Antibody Variants Against a Streptomyces N-acetyltransferase

Target N-acetyltransferase, whose residues carry no prefix: MTTTPPTTPPPLRTERLDFTPYRPEDEDHFVALLRNEVVCRWMGQDQVPEPDLRTLYKAIFTDVYPQRLFDAWGIWHEGAYIGHAECKKTGNVDGHELIAALLPEYWGKGFGTEVVHGLMRHAADNLGLKEVYGMVGAENEASLALCRRLNARHVRDVVGEDGTVTKMILIPLTDTA

Starting antibody, with heavy (H:) and light (L:) chains each numbered sequentially: VH: QVQLVQSGAEVKKPGSSVKVSCKASGGSINLIQISWVRQAPGQGLEWMGWIRPARGKTNYAQKFQGRVIITADESSNTAYMELNSLKSEDTAVYYCAKFPSTGSFRILITPEDLKDIWGQGTMVTVSS VL: DIVLTQTPLSLPVSLGDQASISCRSSQSLEHGNREILLHWYLQKPGQSPKLLIYKVSNRESGVPDRFSGSGSGTDFTLKISRVEAEDLGVYFCSQSGRRLRLTFGAGTKLELK

Predicted starting complex, target first:
């Protein structure tokens, strides 16, 4: 008899949302999210062809989860898929970055704030981190306003390959200022 | 994990054109930005331009504006650089490369996907 | 476009020496709190260039800690604390600060005396 430790991140729960590790059957949800051009524009991210998105999704199960490269979840509200979340080390920051995307019909309902708080709790409680980072497009006022409510600090600007400006934001996970 | 493999060496006459290919494997060209850089014998590196295939966006160095055309073919996962009106000073090794970058596509990108990758180079000799 | 001036163009050394290579830009590469996109490459004979240091001071995976980068504004430096035979080759700095139009320095050849 052999047992292996779980390779998926722990599921998370907030007041209204479930953060569930992806399963192979969730693929169409992920693809629909990232084919949405409004979502990609809000994230400052290129749209790519659907086959590329499906290849990325399948790599969750061949690479990301088995090698424990980083944490990724589908976000669910009352049984409906509403978005995607990640907590990972990246080349953008010396530390962990929080990444979230929500379908547009769920914007403006406090879900974005709730997702960030859930990810912050995960980073503090499960990863033992004292701080995390966000990369927020300079023109994304809603996300910048959220960062201000979190007592986040602007660290530096990052210029993308197409000249777009992204703000690197540090979010403390302790209640110190 | 992405690899870039270029077409073979070419010998060209002045006034002609050359089109060098750069085929990606182990990943999609739609997830990266590909630059073209050349190096004349015994000389430094000279950036020619880049393409973001997913958006069809290009940016050309001023020196090459009007002479270089950078394209990509999604179906073959291949980028191309065409240099027109060749002169002897265009004799060089031509590289395609993916440089370390941020922000073009972030979802599910791993640390391995952020490494710089260079093709093996394509020698283009321009002589009569 | 931003011009990168490397000095020296040739740097003869003995193995075990400390080496220092300068890269000076024609304009400041700093724009407020924005990252400085100044990188260093090493090209060994017959090979493609390979990334060594990115964003001024960050070593690429697998690069020995005898390499360090520093600088700000217009002045940037690559240092090698103890030159080894495998470090010989041509070093280039590069930048892509404004409008993402890349430029490279002319190179510094690190060679044995």
């Amino acid at each position: 008899m052999t047992t292996t430790p779980p390779t998926t991140p722990p599921p998370l729960r907030t007041e209204r949302l479930d953060f569930t590790p992806y399963r192979p059957e969730d693929e169409d949800h992920f693809v629909a999210l990232l084919r949405n051009e409004v979502v990609c524009r809000w994230m400052g991210q290129d749209q790519v062809p659907e086959p590329d998105l499906r290849t990325l999704y399948k790599a969750i199960f061949t690479d990301v989860y088995p090698q424990r490269l980083f944490d990724a979840w589908g976000i669910w509200h009352e049984g409906a898929y509403i978005g995607h979340a990640e907590c990972k080390k990246t080349g953008n920051v010396d530390g962990h970055e929080l990444i979230a995307a929500l379908l547009p019909e769920y914007w403006g309902k406090g879900f974005g704030t709730e997702v960030v708080h859930g990810l912050m709790r995960h980073a503090a409680d499960n990863l033992g981190l004292k701080e995390v980072y966000g990369m927020v497009g300079a023109e994304n006022e809603a996300s910048l306003a959220l960062c201000r409510r979190l007592n986040a600090r602007h660290v530096r600007d990052v210029v993308g390959e197409d000249g777009t400006v992204t703000k690197m934001i540090l979010i403390p996970l302790t209640d110190t200022a | 994990q992405v690899q870039l493999v270029q077409s073979g060496a070419e010998v060209k006459k002045p006034g002609s054109s050359v089109k060098v290919s750069c085929k990606a494997s182990g990943g999609s060209i739609n997830l990266i930005q590909i630059s073209w850089v050349r190096q004349a014998p015994g000389q430094g590196l000279e950036w020619m331009g880049w393409i973001r295939p997913a958006r069809g966006k290009t940016n050309y160095a001023q020196k090459f504006q009007g002479r270089v055309i950078i394209t990509a073919d999604e179906s073959s996962n291949t980028a191309y650089m065409e240099l027109n009106s060749l002169k002897s000073e265009d004799t060089a090794v031509y590289y395609c490369a993916k440089f370390p970058s941020t922000g073009s596509f972030r979802i599910l990108i791993t640390p391995e996907d952020l490494k710089d990758i260079w093709g093996q180079g394509t020698m283009v000799t321009v002589s009569s | 476009d931003i011009v990168l001036t490397q000095t020296p163009l040739s740097l003869p050394v003995s193995l075990g020496d400390q080496a220092s290579i300068s890269c000076r830009s024609s304009q400041s590469l700093e724009h407020g709190n924005r990252e400085i996109l100044l990188h260093w490459y090493l090209q060994k004979p017959g090979q493609s260039p390979k990334l060594l240091i990115y964003k001024v001071s960050n070593r690429e995976s697998g690069v020995p800690d005898r390499f360090s980068g520093s600088g700000s504004g217009t002045d940037f430096t690559l240092k090698i604390s103890r030159v080894e035979a495998e470090d010989l080759g041509v070093y280039f700095c590069s930048q892509s600060g404004r409008r993402l139009r890349l430029t490279f320095g002319a190179g510094t050849k690190l060679e044995l005396k």

All structures and binding effects here are model predictions, not measurements.

Would you expect S to G at position H:104, L to R at H:108 and L to P at L:100 to help this binder engage the target?

Result: No, they are predicted to hinder it greatly, so the starting design remains the incumbent. In CDR-H3, H:L108 nestles among F30, L56, I60 and F70 and hydrogen-bonds to E86 through its backbone. Arginine keeps only L56, and its charge probably suits this oily pocket poorly. H:G104 preserves a backbone bond to D46, while proline in CDR-L3 leaves the G160–D162 loop.

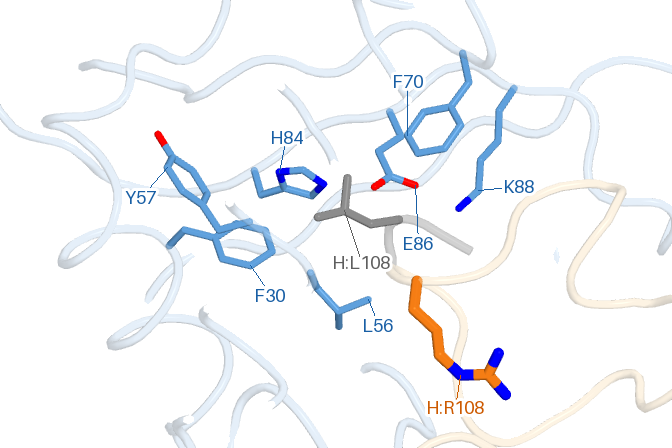
L to R at H:108 near F30, L56 and F70, with the old side chain gray, the new orange and target residues blue. Throughout, dashed lines are the polar contacts of just the one model drawn; the text goes by what most predictions agree on, which may be fewer bonds.

True or false: I to A at H:109 with R to V at L:34 weakens binding.

Result: False, predicted binding strengthens, and this variant becomes the incumbent. Alanine retains the backbone bond to K88, and valine in CDR-L1 touches D157 and V159 as arginine did. Both long side chains seem dispensable, but the contacts do not explain the gain.

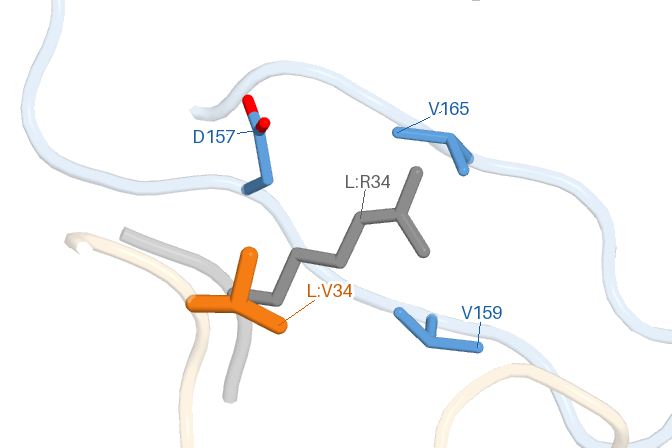
R to V at L:34 beside D157 and V159.

Do L to H at H:108 and N to H at L:33 weaken or strengthen the grip?

Result: They weaken the modelled grip, and the incumbent stays. H:H108 hydrogen-bonds to Q45 and still touches L56, but loses F30, I60, F70 and E86. L:H33 keeps asparagine's contacts and adds H154, so the polar replacement in the pocket is the likelier cause.

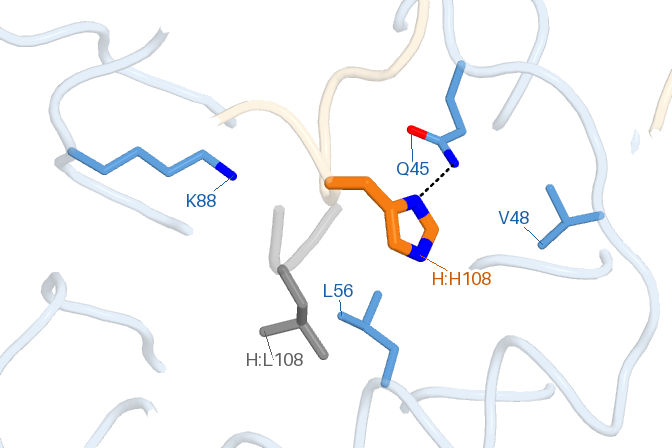
L to H at H:108 near Q45 and L56, with the old binder overlaid on the new pose.

What do L to V at H:31, N to S at L:33 and L to K at L:100 do to affinity?

Result: They lower predicted affinity and are dropped. In CDR-H1, the shorter valine scarcely reaches V48 and L56, which leucine rested against. Serine keeps the backbone bond to D157 but loses R156, and lysine retains only E161 of its loop. Thinner packing may account for the decline.

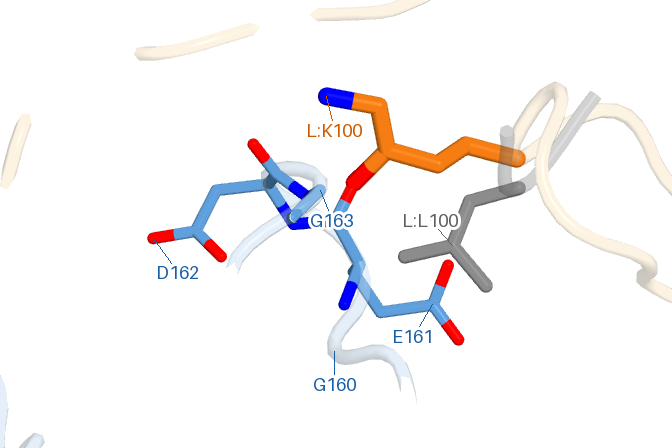
L to K at L:100 beside G160, E161 and D162.

Should A to N at H:54, N to Y at L:33 and E to F at L:35 help engagement?

Result: No, they should hinder it, and the incumbent stands. In CDR-H2, asparagine gains a hydrogen bond to the Q47 backbone. However, both light-chain positions lose their backbone bonds to D157 and their packing against R156, with phenylalanine shifting to G91–V93. Releasing this strand plausibly outweighs the new bond.

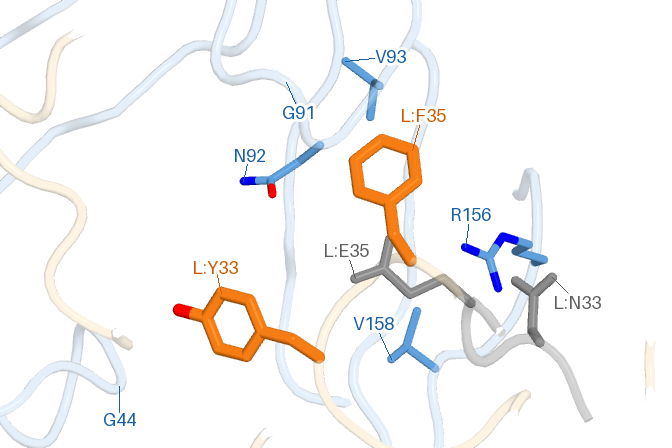
E to F at L:35 and N to Y at L:33 near G91, N92, R156 and V158, with the old binder overlaid on the new pose.

True or false: F to I at H:105, L to Q at H:114 and L to A at L:100 make a weaker binder.

Result: False, predicted binding barely shifts, and nothing carries forward. Isoleucine keeps Q45 and L56 but loses V48 and L53, while neighboring H:S104 gains contact with D46, perhaps compensating. Glutamine only grazes G91, much as leucine did, and alanine largely withdraws from G160–D162.

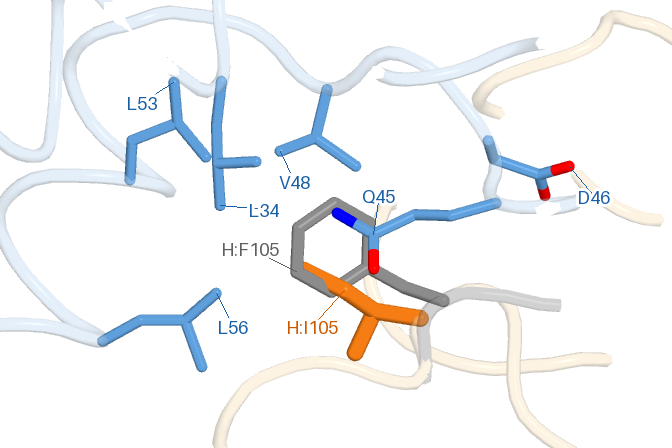
F to I at H:105 among Q45, V48, L53 and L56.

Do S to D at H:35, S to N at H:101 and L to I at L:100 loosen or tighten the grip?

Result: Neither, the computed grip is essentially unchanged, so the incumbent remains. Neither serine has a steady target contact, and of their replacements only asparagine brushes G91 and N92. Isoleucine keeps just E161, and H:R52 loses its salt bridge to D46, at little apparent net cost.

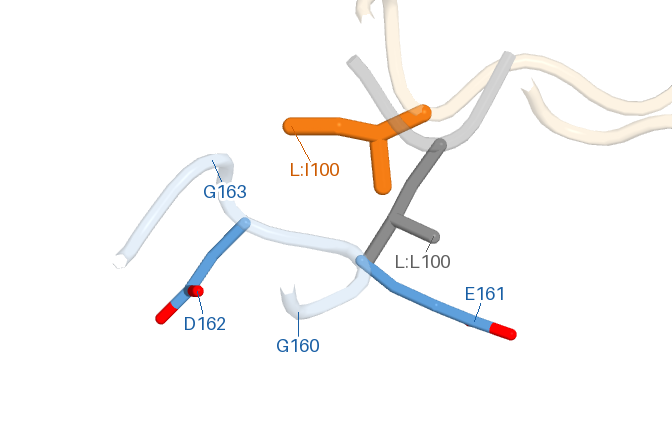
L to I at L:100 beside G160, E161 and D162.

What happens to affinity with F to I at H:105, N to G at L:33 and L to A at L:100?

Result: Predicted affinity stays about level, and the variant is set aside. Isoleucine and alanine shed the same contacts as before. Glycine loses R156 but still bonds to D157, since backbone pairing needs no side chain.

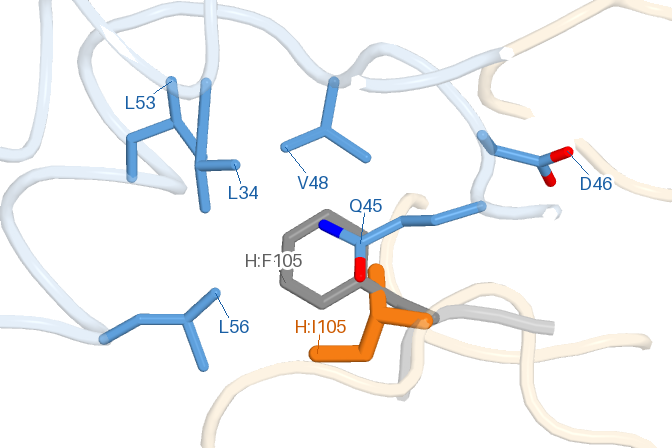
F to I at H:105 near Q45, V48 and L56.

Would you expect L to F at H:31, N to Y at L:33 and R to L at L:98 to aid engagement?

Result: No, modelled engagement seems unaffected, and the incumbent holds. Phenylalanine keeps V48 and L56 and adds D52, while leucine takes over arginine's contact with V159. Tyrosine loses R156 but here retains the D157 bond, suggesting that it does not by itself break that pairing.

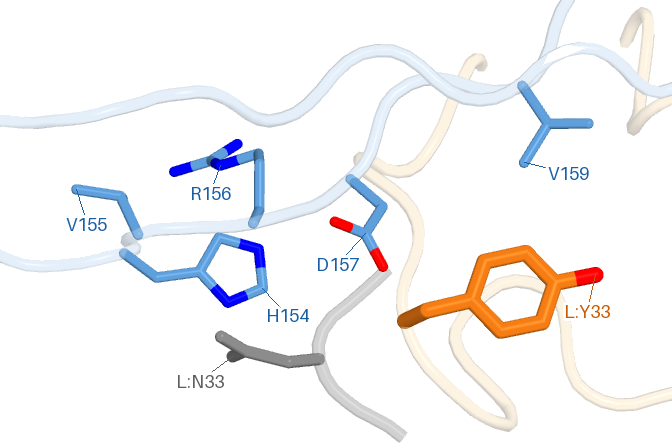
N to Y at L:33 beside R156 and D157.

True or false: N to K at H:30, F to L at H:99 and L to I at H:108 weaken binding.

Result: True, predicted binding is far weaker, and the variant is rejected. No reliable pose emerges, so new contacts cannot be read. In the incumbent, H:N30 hydrogen-bonds to D52 and lies against V48 and P49, while H:F99 makes no steady contact. Branching closer to the backbone might spoil the fit at H:108, but any of the mutations could be responsible.

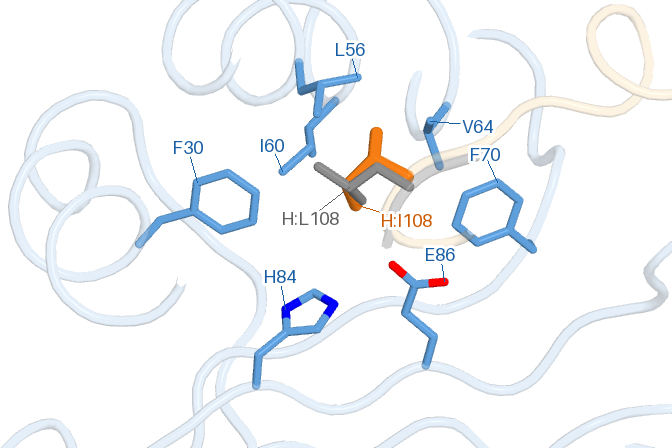
L to I at H:108 near F30, L56, I60 and F70.

Do P to R at H:100, L to Q at H:114 and L to A at L:100 weaken or strengthen the grip?

Result: They strengthen the predicted grip, giving a new incumbent. Glutamine now packs against G91 and hydrogen-bonds to its backbone, arginine just reaches G91, and alanine loses contact with the target. The glutamine and alanine appeared earlier without benefit, alongside H:I105, so replacing proline may let CDR-H3 settle differently.

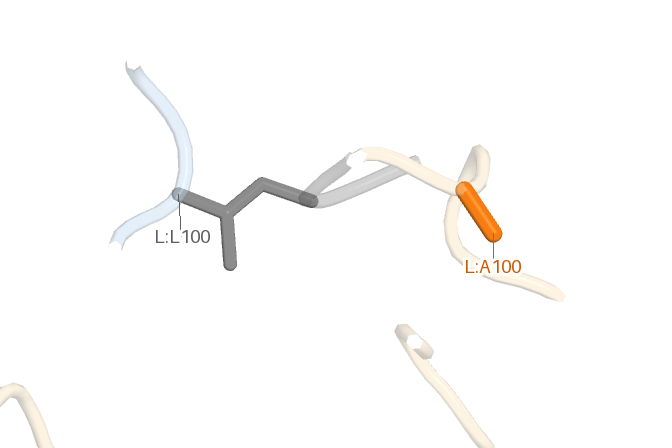
L to A at L:100, with the old binder overlaid on the new pose and no target residue near enough to draw.

What do R to K at H:100, T to S at H:102 and Q to Y at H:114 do to affinity?

Result: They raise predicted affinity, and all carry forward. Tyrosine trades glutamine's hydrogen bond for packing across T90 and G91, where a flat ring may fit well. Lysine has no steady contact and serine only skims E161, making tyrosine the likeliest contributor.

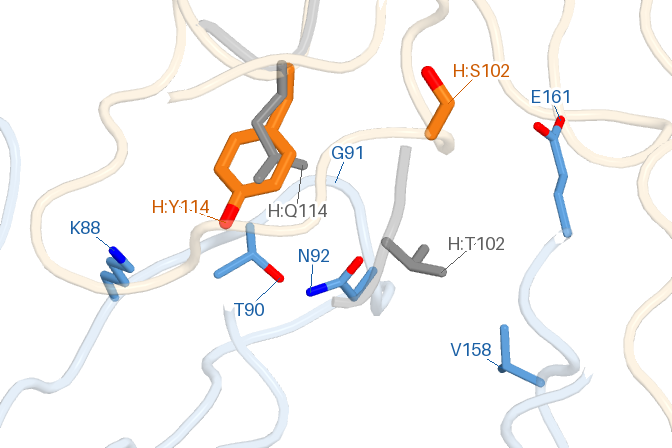
Q to Y at H:114 and T to S at H:102 near T90, G91 and E161.

Should R to K at H:52, Y to Q at H:114 and N to G at L:33 help engagement?

Result: No, they should hinder it, and the incumbent stays. Lysine preserves the salt bridges to D46 and D162. Glutamine loses T90, while glycine loses R156 and a hydrogen bond that asparagine now makes to the V155 backbone. Either position could explain the drop.

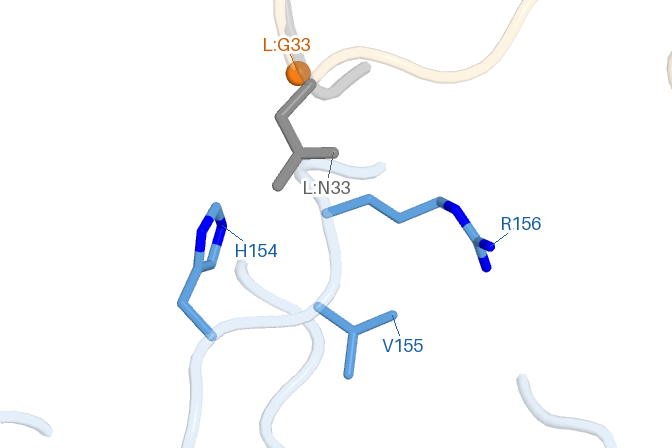
N to G at L:33 beside H154, V155 and R156.

True or false: F to I at H:105, Y to Q at H:114 and N to G at L:33 make a weaker binder.

Result: True, modelled binding weakens, and the mutations are discarded. Isoleucine loses V48, glutamine only grazes G91, and glycine again forfeits V155 and R156. The isoleucine and glycine were tolerated together earlier, which points toward the missing tyrosine, although asparagine's newer bond may also count.

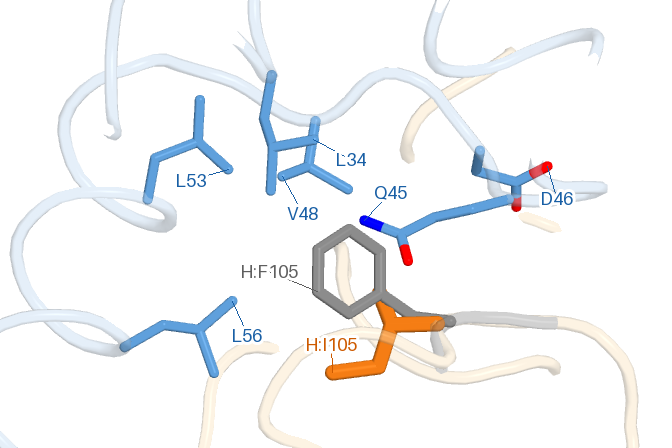
F to I at H:105 near Q45, V48 and L56.

The best design overall, predicted to bind far better than the start, carries H:K100, H:S102, H:A109, H:Y114, L:V34 and L:A100: VH: QVQLVQSGAEVKKPGSSVKVSCKASGGSINLIQISWVRQAPGQGLEWMGWIRPARGKTNYAQKFQGRVIITADESSNTAYMELNSLKSEDTAVYYCAKFKSSGSFRILATPEDYKDIWGQGTMVTVSS VL: DIVLTQTPLSLPVSLGDQASISCRSSQSLEHGNVEILLHWYLQKPGQSPKLLIYKVSNRESGVPDRFSGSGSGTDFTLKISRVEAEDLGVYFCSQSGRRARLTFGAGTKLELK

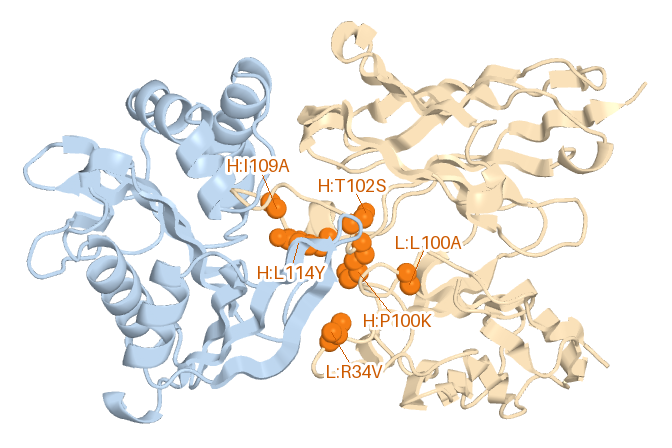
The final complex, with target pale blue, binder pale orange and side chains that differ from the start as orange spheres.

The predictions favor a hydrophobic CDR-H3 tip, with H:I107 against F30, L34 and M43, H:L108 in the pocket of F30, L56, I60 and F70, and phenylalanine or isoleucine at H:105. Around it, the design keeps H:R106 paired with E97, positive charges at H:52 and H:55 facing D46, H:N30 bonded to D52, and backbone bonds from L:N33 and L:E35 to D157. Tyrosine at H:114 appears to suit the T90–G91 loop, and leucine or phenylalanine at H:31 covers V48 and L56. Small side chains suffice at H:109, L:34 and L:100. Though tested only in combinations, the changes the predictions disfavor include replacing H:L108, shortening H:L31 and pulling CDR-L1 off the D157 strand.